The target was an FtsK gamma domain-containing protein from Betaproteobacteria.

Target sequence: MIRGHDIDESIKGSRLDPLYQEARDLVLKGRHASISMVQRHLRIGYNHAARLLEAMEGDILGPQNASGVRQFLSTVTPPAAADRRTS

Starting antibody Fv, with VH and VL each numbered sequentially: VH: EVQLQQSGPELVKPGASVKISCKASGYTFTDYFMNWVKQSHGKNLEWIGLILPVYDTIRYNQKFKGKATLTVDKSSRTAYMELLSLTSEDSAVYYCARGRRYSHSMGVWGAGTTVTVSS VL: DIQMTQTTSSLSASLGDRVTISCRASQDIGFGLHWYQQKPDGTVNLLIFYTDDLESGVPSRFSGSGSGTDYSLTISNLEQEDIATYFCQQSFDDPDTFGGGTKLEIK

Backbone model:
Amino acid sequence: MIRGHDIDESIKGSRLDPLYQEARDLVLKGRHASISMVQRHLRIGYNHAARLLEAMEGDILGPQNASGVRQFLSTVTPPAAADRRTS
Amino acid sequence: EVQLQQSGPELVKPGASVKISCKASGYTFTDYFMNWVKQSHGKNLEWIGLILPVYDTIRYNQKFKGKATLTVDKSSRTAYMELLSLTSEDSAVYYCARGRRYSHSMGVWGAGTTVTVSS
Amino acid sequence: DIQMTQTTSSLSASLGDRVTISCRASQDIGFGLHWYQQKPDGTVNLLIFYTDDLESGVPSRFSGSGSGTDYSLTISNLEQEDIATYFCQQSFDDPDTFGGGTKLEIK
């Protein structure tokens, strides 16, 4: 089907994306909004991963700050085992 | 219940090809990674590659490029792996395994398909 | 490729024992480590994903731990049904790779 690409673009990277929940859980496990981490674990392209992280704004992440970083919303408790690096 | 039903055992001659099927049920086929794994002599597990049917994404372990070809038929919810130019080193049990929804781990495995390449 | 090493290929233990199975990665793999159980009949089950997350339906006597390059699967209160071969697998970087397996037997 040559036009499946158009259908994929309508939900790709949105909260309706089949990969949204997996990306969300990766961000929670890793305790930061890393495009490269999502790319690696889901084996998807940069833009797809970036859109998934953008879609998490208002769900588990806040808006980008001046440095381009997104913080977890104050209502989110990251998994206890996620911090592999102290400090 | 999620199930992956693999095709039966194959006995083939060196130089031939074989196509193994993995029919999925109990979940939305297009939304999960489908992986293929080789097990040699009941011990060594090797990841062959994966496909994500919703985006027609295919990734191969470079070791298996040219050896394995992964395809899907979305309408029959069936994944396929074709092995080319078979040698005795291709004799193994081959598994299809669906990725877990929240991780790239392999949460559901088929029962395996034994391929025996005999001279 | 990231090499996964399970130095212990075979392990014997008694029912009720606490058993620890080790897995070492050739480089830091973060939380990207998973554990599988392969029963003698060939059935493969996911036990632990992302280092220490228990798969649904898996008994709580199974647990995972580790970080960096060193990871462990622990079975507390070993039961007869735990006779199997246990494999670690990393998904941190392409290609996915598995350890060589640790066969657990009841003595």
């Amino acid at each position: 089907m040559i036009r499946g690409h158009d259908i994929d673009e309508s939900i790709k990277g949105s909260r309706l994306d089949p990969l949204y929940q997996e990306a969300r859980d990766l961000v929670l496990k890793g305790r930061h909004a890393s495009i490269s981490m999502v790319q690696r674990h889901l084996r998807i392209g940069y833009n797809h991963a970036a859109r998934l992280l953008e879609a998490m704004e208002g769900d588990i992440l806040g808006p980008q700050n001046a440095s381009g970083v997104r913080q977890f919303l104050s209502t989110v408790t990251p998994p206890a085992a996620a911090d592999r690096r102290t400090s | 219940e999620v199930q992956l039903q693999q095709s039966g055992p194959e006995l083939v001659k060196p130089g031939a090809s074989v196509k193994i099927s993995c029919k999925a049920s109990g979940y939305t086929f297009t939304d999960y990674f489908m992986n293929w794994v080789k097990q040699s002599h009941g011990k060594n597990l090797e990841w062959i590659g994966l496909i994500l049917p919703v985006y027609d994404t295919i990734r191969y372990n470079q070791k298996f490029k040219g050896k394995a070809t992964l395809t899907v038929d979305k309408s029959s919810r069936t994944a396929y792996m074709e092995l080319l130019s078979l040698t005795s080193e291709d004799s193994a049990v081959y598994y299809c395994a669906r990725g877990r929804r929240y991780s790239h781990s392999m949460g559901v495995w088929g029962a395996g398909t034994t391929v025996t390449v005999s001279s | 490729d990231i090499q996964m090493t399970q130095t212990t290929s075979s392990l014997s233990a008694s029912l009720g024992d606490r058993v620890t199975i080790s897995c070492r990665a050739s480089q830091d793999i973060g939380f990207g480590l998973h554990w599988y159980q392969q029963k003698p009949d060939g059935t493969v089950n996911l036990l632990i994903f992302y280092t220490d997350d228990l798969e649904s339906g898996v008994p709580s006597r199974f647990s995972g731990s580790g970080s960096g390059t060193d990871y462990s699967l622990t079975i507390s209160n070993l039961e007869q049904e735990d006779i199997a071969t246990y494999f670690c697998q990393q998904s941190f970087d392409d290609p996915d790779t598995f350890g060589g397996g640790t066969k657990l037997e009841i003595k």

All structures and binding changes described here were computed predictions, not laboratory measurements.

## Mutant 1

The binder was changed by VL G30Y and S91Q. VL Gly30 had made no steady contact, and VL Ser91 had grazed the target's His41 and Arg43. What followed for predicted binding was impairment. No reliable pose emerged, perhaps because one or both larger side chains lacked room. The starting design remained the running best.

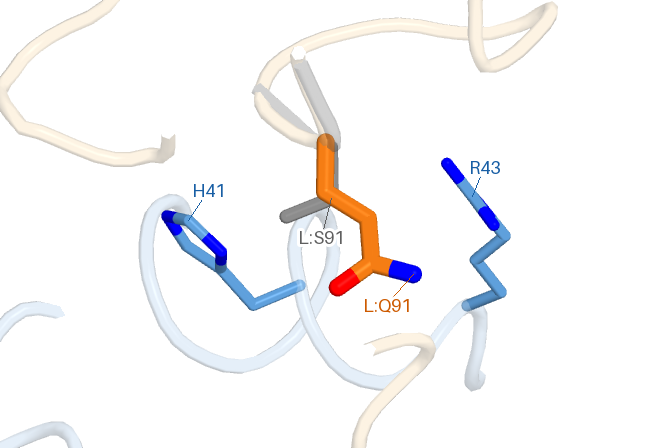
VL S91Q overlaid on the earlier pose near His41 and Arg43, with the old side chain gray, the new one orange and target residues blue. The close-ups each come from a single predicted structure, whose polar contacts are dashed; a bond that most other predictions lack is treated as absent in the text.

## Mutant 2

VH R59V came with VL D28N and F92V. VH Arg59 had rested against the like-charged target Arg43, VL Asp28 had no stable partner, and VL Phe92 had lain on target Arg40. When introduced, these edits had little effect on predicted binding and were not kept.

In a shifted pose, VL Asn28 made a backbone hydrogen bond to target Arg40, and VL Val92 met both Arg40 and His41. However, VH Val59 left target Arg43, and VH Tyr55 lost target Asp8, Asp17 and His48. Gains and losses may have cancelled.

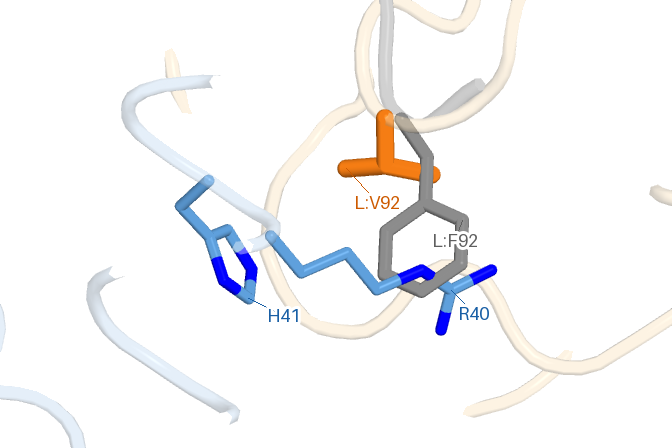
VL F92V beside target Arg40 and His41, with the old binder overlaid on the new pose.

## Mutant 3

This mutant combined VH F33Y, T57N and H104T. VH Phe33 and Thr57 had brushed target Leu42 and Arg43, respectively, while VH His104 had packed against Arg43 and hydrogen-bonded to it. If these edits were made, binding would probably be compromised, so they were dropped. The pose was uncertain. Shortening VH 104 may have removed support for target Arg43, but no edit was isolated.

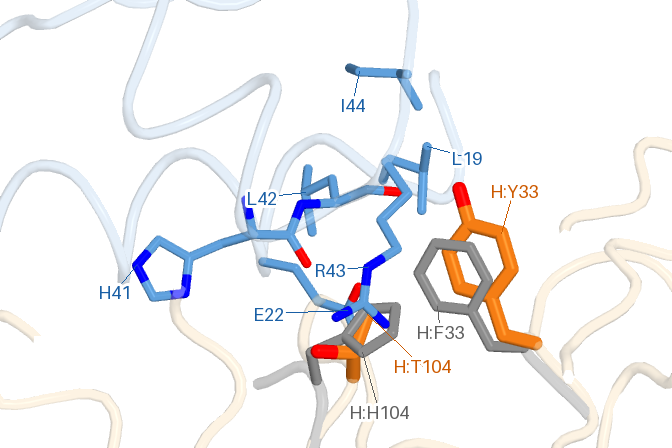
VH F33Y and H104T overlaid on the earlier pose near target Leu19, Leu42 and Arg43.

## Mutant 4

The binder received VH Y102K and VL F92W, replacing rings that had contacted target Gln21 and Arg40, respectively. The predicted result was impairment, and neither edit was retained. With no dependable pose, the cause stayed open, although tryptophan's bulk or lysine's added charge could have been responsible.

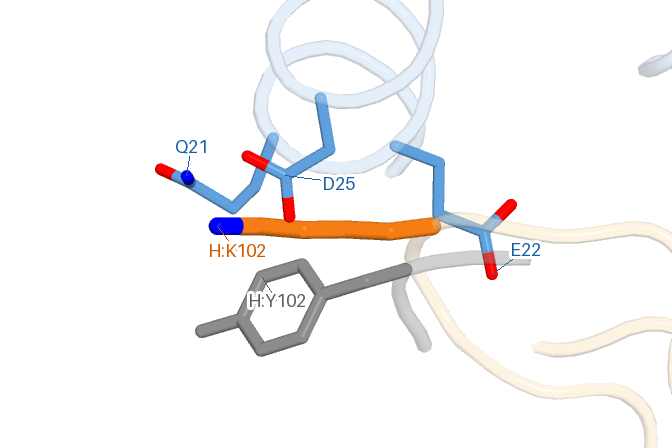
VH Y102K overlaid on the earlier pose near target Gln21, Glu22 and Asp25.

## Mutant 5

The edits were VH F33N, VH Y55V and VL D96H. VH Phe33 had skimmed target Leu42. VH Tyr55 had lain against target Asp8, Lys12 and His48 and hydrogen-bonded to Asp17, while VL Asp96 had formed a salt bridge with target Arg43. Together, the edits impaired predicted binding and were discarded.

The complex could not be modelled confidently. Valine lacks tyrosine's reach and hydroxyl, and histidine lacks aspartate's negative charge, so separate anchors may have been lost at once.

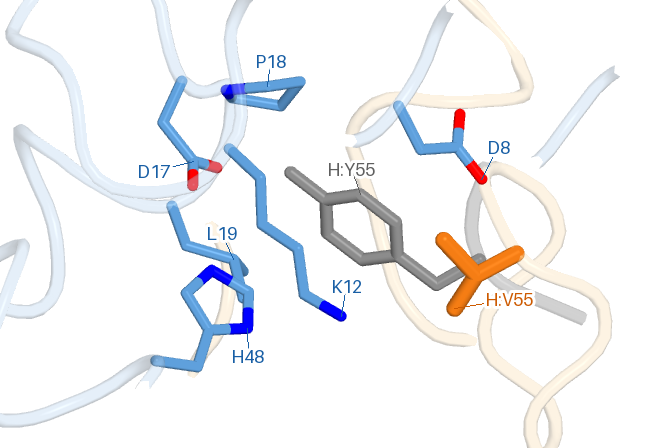
VH Y55V overlaid on the earlier pose among target Asp8, Lys12, Asp17 and His48.

## Mutant 6

VH F33Y was joined by VL Y50P and T51S. VH Phe33 had lightly touched target Leu42, and VL Thr51 had no lasting contact. VL Tyr50 had covered target Leu26 and made a backbone hydrogen bond to Lys29. Binding would probably be compromised by this combination, which was set aside. No clear pose formed. Proline removes the aromatic ring and constrains the backbone, making it a plausible but unproven cause.

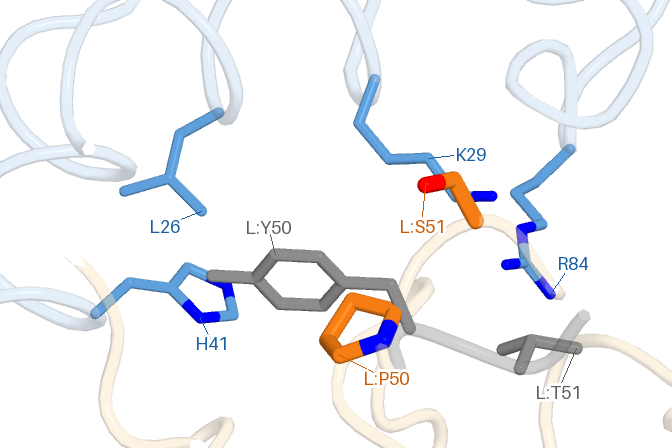
VL Y50P and T51S overlaid on the earlier pose near target Leu26 and Lys29.

## Mutant 7

The binder was changed by VL F31K and D96Q. VL Phe31 had nestled among target Leu26, Lys29, Gly30, Met37 and His41, and VL Asp96 had paired with target Arg43. Impairment was predicted, leaving the running best unchanged. The pose was unresolved, but both edits made the binder more positive opposite basic target residues, which was probably unfavorable.

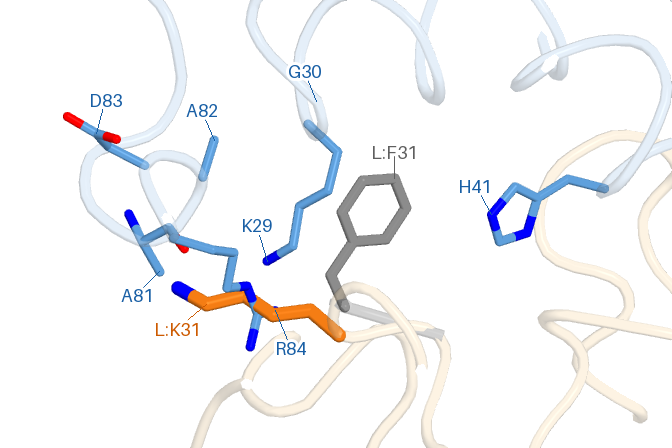
VL F31K overlaid on the earlier pose near target Lys29, Gly30 and His41.

## Mutant 8

VH D31Y replaced an aspartate in CDR-H1 that had rested on target Pro18. When introduced alone, it improved predicted binding, and this mutant became the running best. The pose shifted, with VH Tyr31 still on target Pro18. An aromatic face probably suited proline's nonpolar ring better than a carboxylate had.

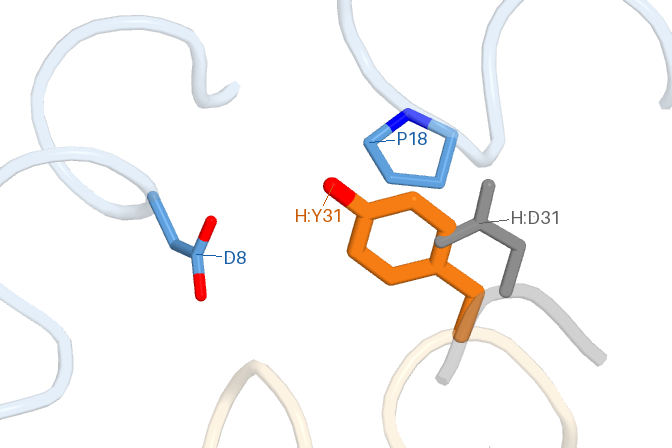
VH D31Y beside target Asp8 and Pro18.

## Mutant 9

This mutant carried VL G30T, D52Y and F92L. VL Gly30 had no regular partner, VL Asp52 had formed a salt bridge with target Lys29 while lying near Asp83, and VL Phe92 had contacted target Arg40. With these edits, binding would probably be severely compromised, and none was kept. No trustworthy pose was found. Losing the salt bridge or the flexibility of VL Gly30 could have contributed.

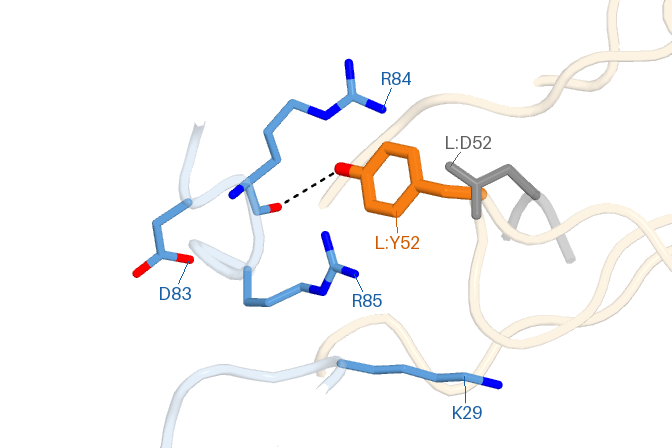
VL D52Y near target Lys29, Asp83 and Arg84.

## Mutant 10

The binder received VH F33Y and V54I. In the running best, VH Phe33 had packed against target Leu42, and VH Val54 against target Asp8. What followed for predicted binding was enhancement, and both edits were carried forward.

As the pose shifted, VH Tyr33 added contact with target Leu19 and a hydrogen bond to the Leu42 backbone, while VH Ile54 extended to target Pro18. The extra hydroxyl and methyl groups plausibly improved the fit, though their shares were unknown. The setbacks with F33Y in mutants 3 and 6 may thus have reflected its companion edits or the earlier pose.

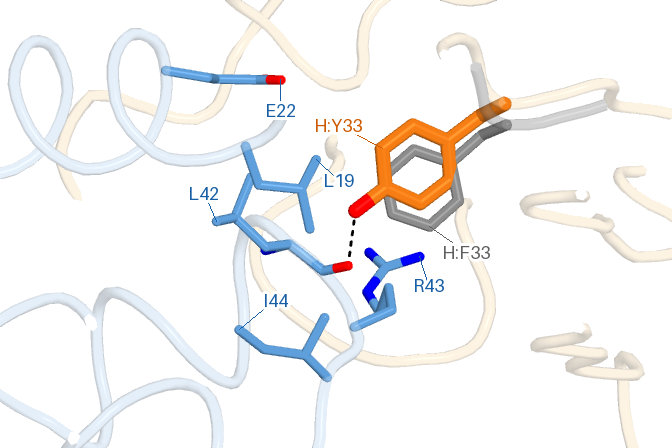
VH F33Y near target Leu19, Leu42 and Arg43.

## Mutant 11

The edits were VH T57Y, Y102G and H104I. VH Thr57 had grazed target Arg43, and VH Tyr102 had lain on target Gln21. VH His104 had packed against target Arg43, with a backbone hydrogen bond to Glu22. Introduced together, the edits greatly improved predicted binding, giving a new running best.

VH Tyr57 hydrogen-bonded to target Lys12 and His48 and packed against Ile44 and His48. VH Ile104 stayed on target Arg43, while VH Gly102 made only glancing contacts. Target Glu22 gained a salt bridge with VH Arg100 and contact with VL Tyr50, although VL Phe31 lost target Met37. Tyrosine probably spanned a gap that threonine could not, and glycine may have let CDR-H3 settle closer, but no edit could be credited alone.

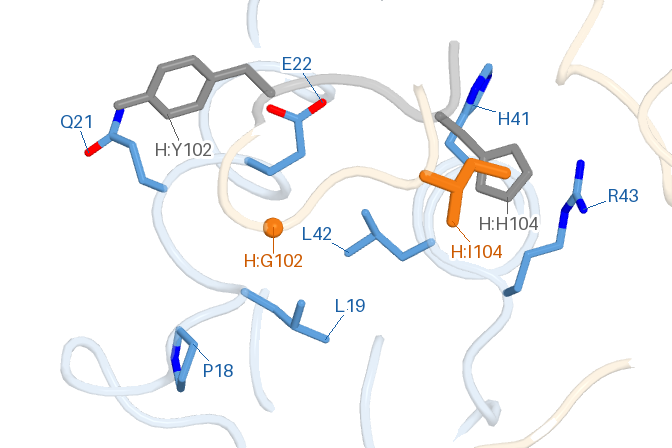
VH H104I and Y102G near target Gln21, Glu22 and Arg43.

## Mutant 12

VL F31G was paired with VL F92L. VL Phe31 had sat against target Leu26, Lys29, Gly30 and His41, and VL Phe92 against target Arg40. If both edits were made, binding would probably be badly compromised, so the running best stood.

VL Gly31 held no steady contact, VL Leu92 touched target Arg40 and His41, and VL Tyr50 exchanged target Glu22 for His41. Removing the ring at VL 31 likely left a broad patch uncovered.

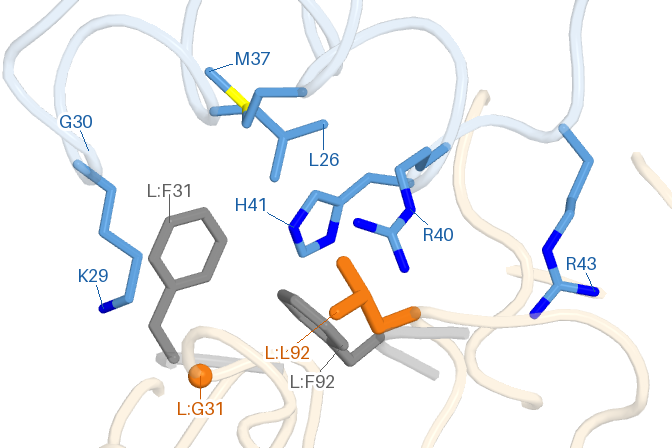
VL F31G and F92L near target Leu26, Lys29, Arg40 and His41.

## Mutant 13

The binder was changed by VH R59W and VL D53E. VH Arg59 had leaned on target Arg43, and VL Asp53 had paired with target Lys29. Essentially no net effect on binding was predicted, and the edits were not adopted.

VL Glu53 preserved the charge and the salt bridge. VH Trp59 packed against target Arg43 and hydrogen-bonded to its backbone, but VL Asp94 lost its packing there, possibly offsetting the gain.

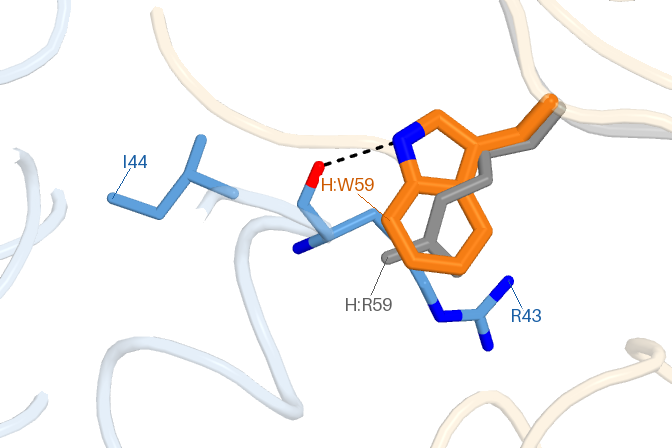
VH R59W beside target Arg43 and Ile44.

## Mutant 14

VL F92L alone replaced the ring resting on target Arg40. It had little effect on predicted binding and was not kept. VL Leu92 contacted target Arg40 and His41, suggesting that an aliphatic side chain sufficed. This pointed to F31G as the main liability in mutant 12, and to the other edits in mutant 9.

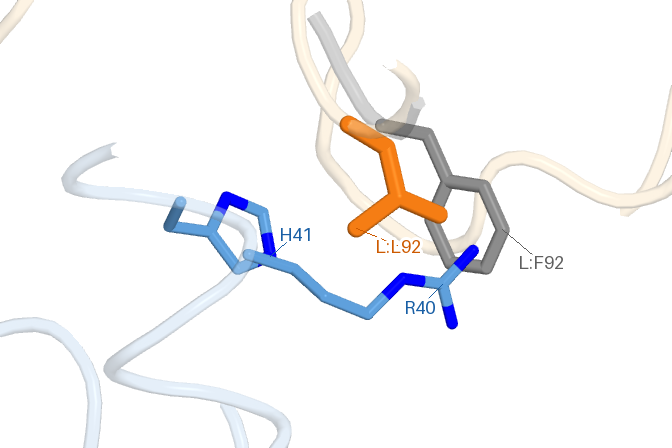
VL F92L beside target Arg40 and His41.

## Mutant 15

VH T30S trimmed a threonine that had no consistent target contact. With this edit, binding would probably be about the same, and the running best was retained. VH Ser30 also stayed clear of the target, which likely explained the tolerance. VL Phe92 gained a backbone hydrogen bond to target Arg40 without evident benefit.

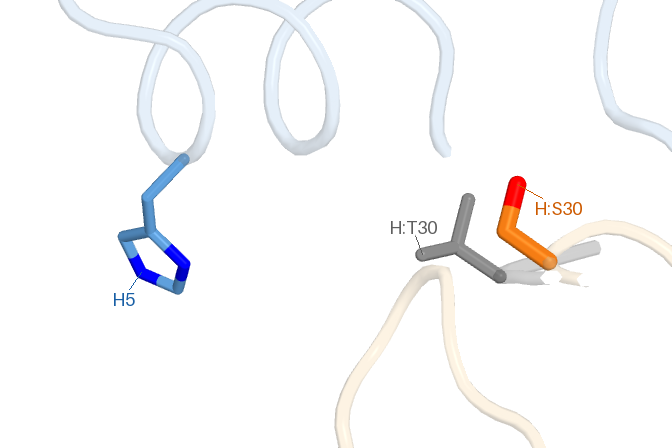
VH T30S with target His5.

## The design and its target

Mutant 11 was the best overall, with far better predicted binding than the start and a confidently modelled interface. It carried VH D31Y, F33Y, V54I, T57Y, Y102G and H104I, with VL unchanged.

Final sequence: VH: EVQLQQSGPELVKPGASVKISCKASGYTFTYYYMNWVKQSHGKNLEWIGLILPIYDYIRYNQKFKGKATLTVDKSSRTAYMELLSLTSEDSAVYYCARGRRGSISMGVWGAGTTVTVSS VL: DIQMTQTTSSLSASLGDRVTISCRASQDIGFGLHWYQQKPDGTVNLLIFYTDDLESGVPSRFSGSGSGTDYSLTISNLEQEDIATYFCQQSFDDPDTFGGGTKLEIK

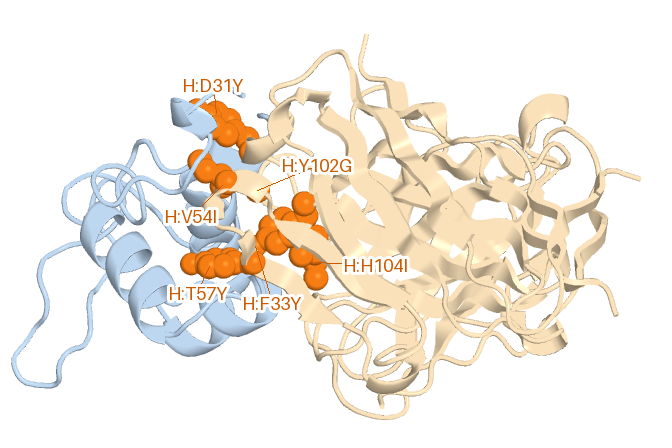
The final complex, with the target pale blue, the binder pale orange and the changed side chains as orange spheres.

The predictions favored tyrosine at VH 31 over target Pro18 and phenylalanine at VL 31 over the target's Leu26, Lys29 and His41, the best-supported preferences. Evidence from combined edits favored tyrosines at VH 33, 55 and 57, offering packing and hydrogen bonds around target Leu42, Asp17, Lys12 and His48. It also favored isoleucines at VH 54 and 104, against target Pro18 and Arg43, together with glycine at VH 102.

Complementary charges completed the modelled interface. VL Asp52 and Asp53 paired with target Lys29, VL Asp93 with Arg40, VL Asp96 with Arg43, and VH Arg100 with target Glu22. VH 30, VH 59 and VL 53 appeared more tolerant, and leucine served at VL 92.

The predictions argued against stripping the ring from VL 31 and, less directly, against losing the rings at VH 55 or VL 50, neutralizing VL 52 or 96, or enlarging VL 30.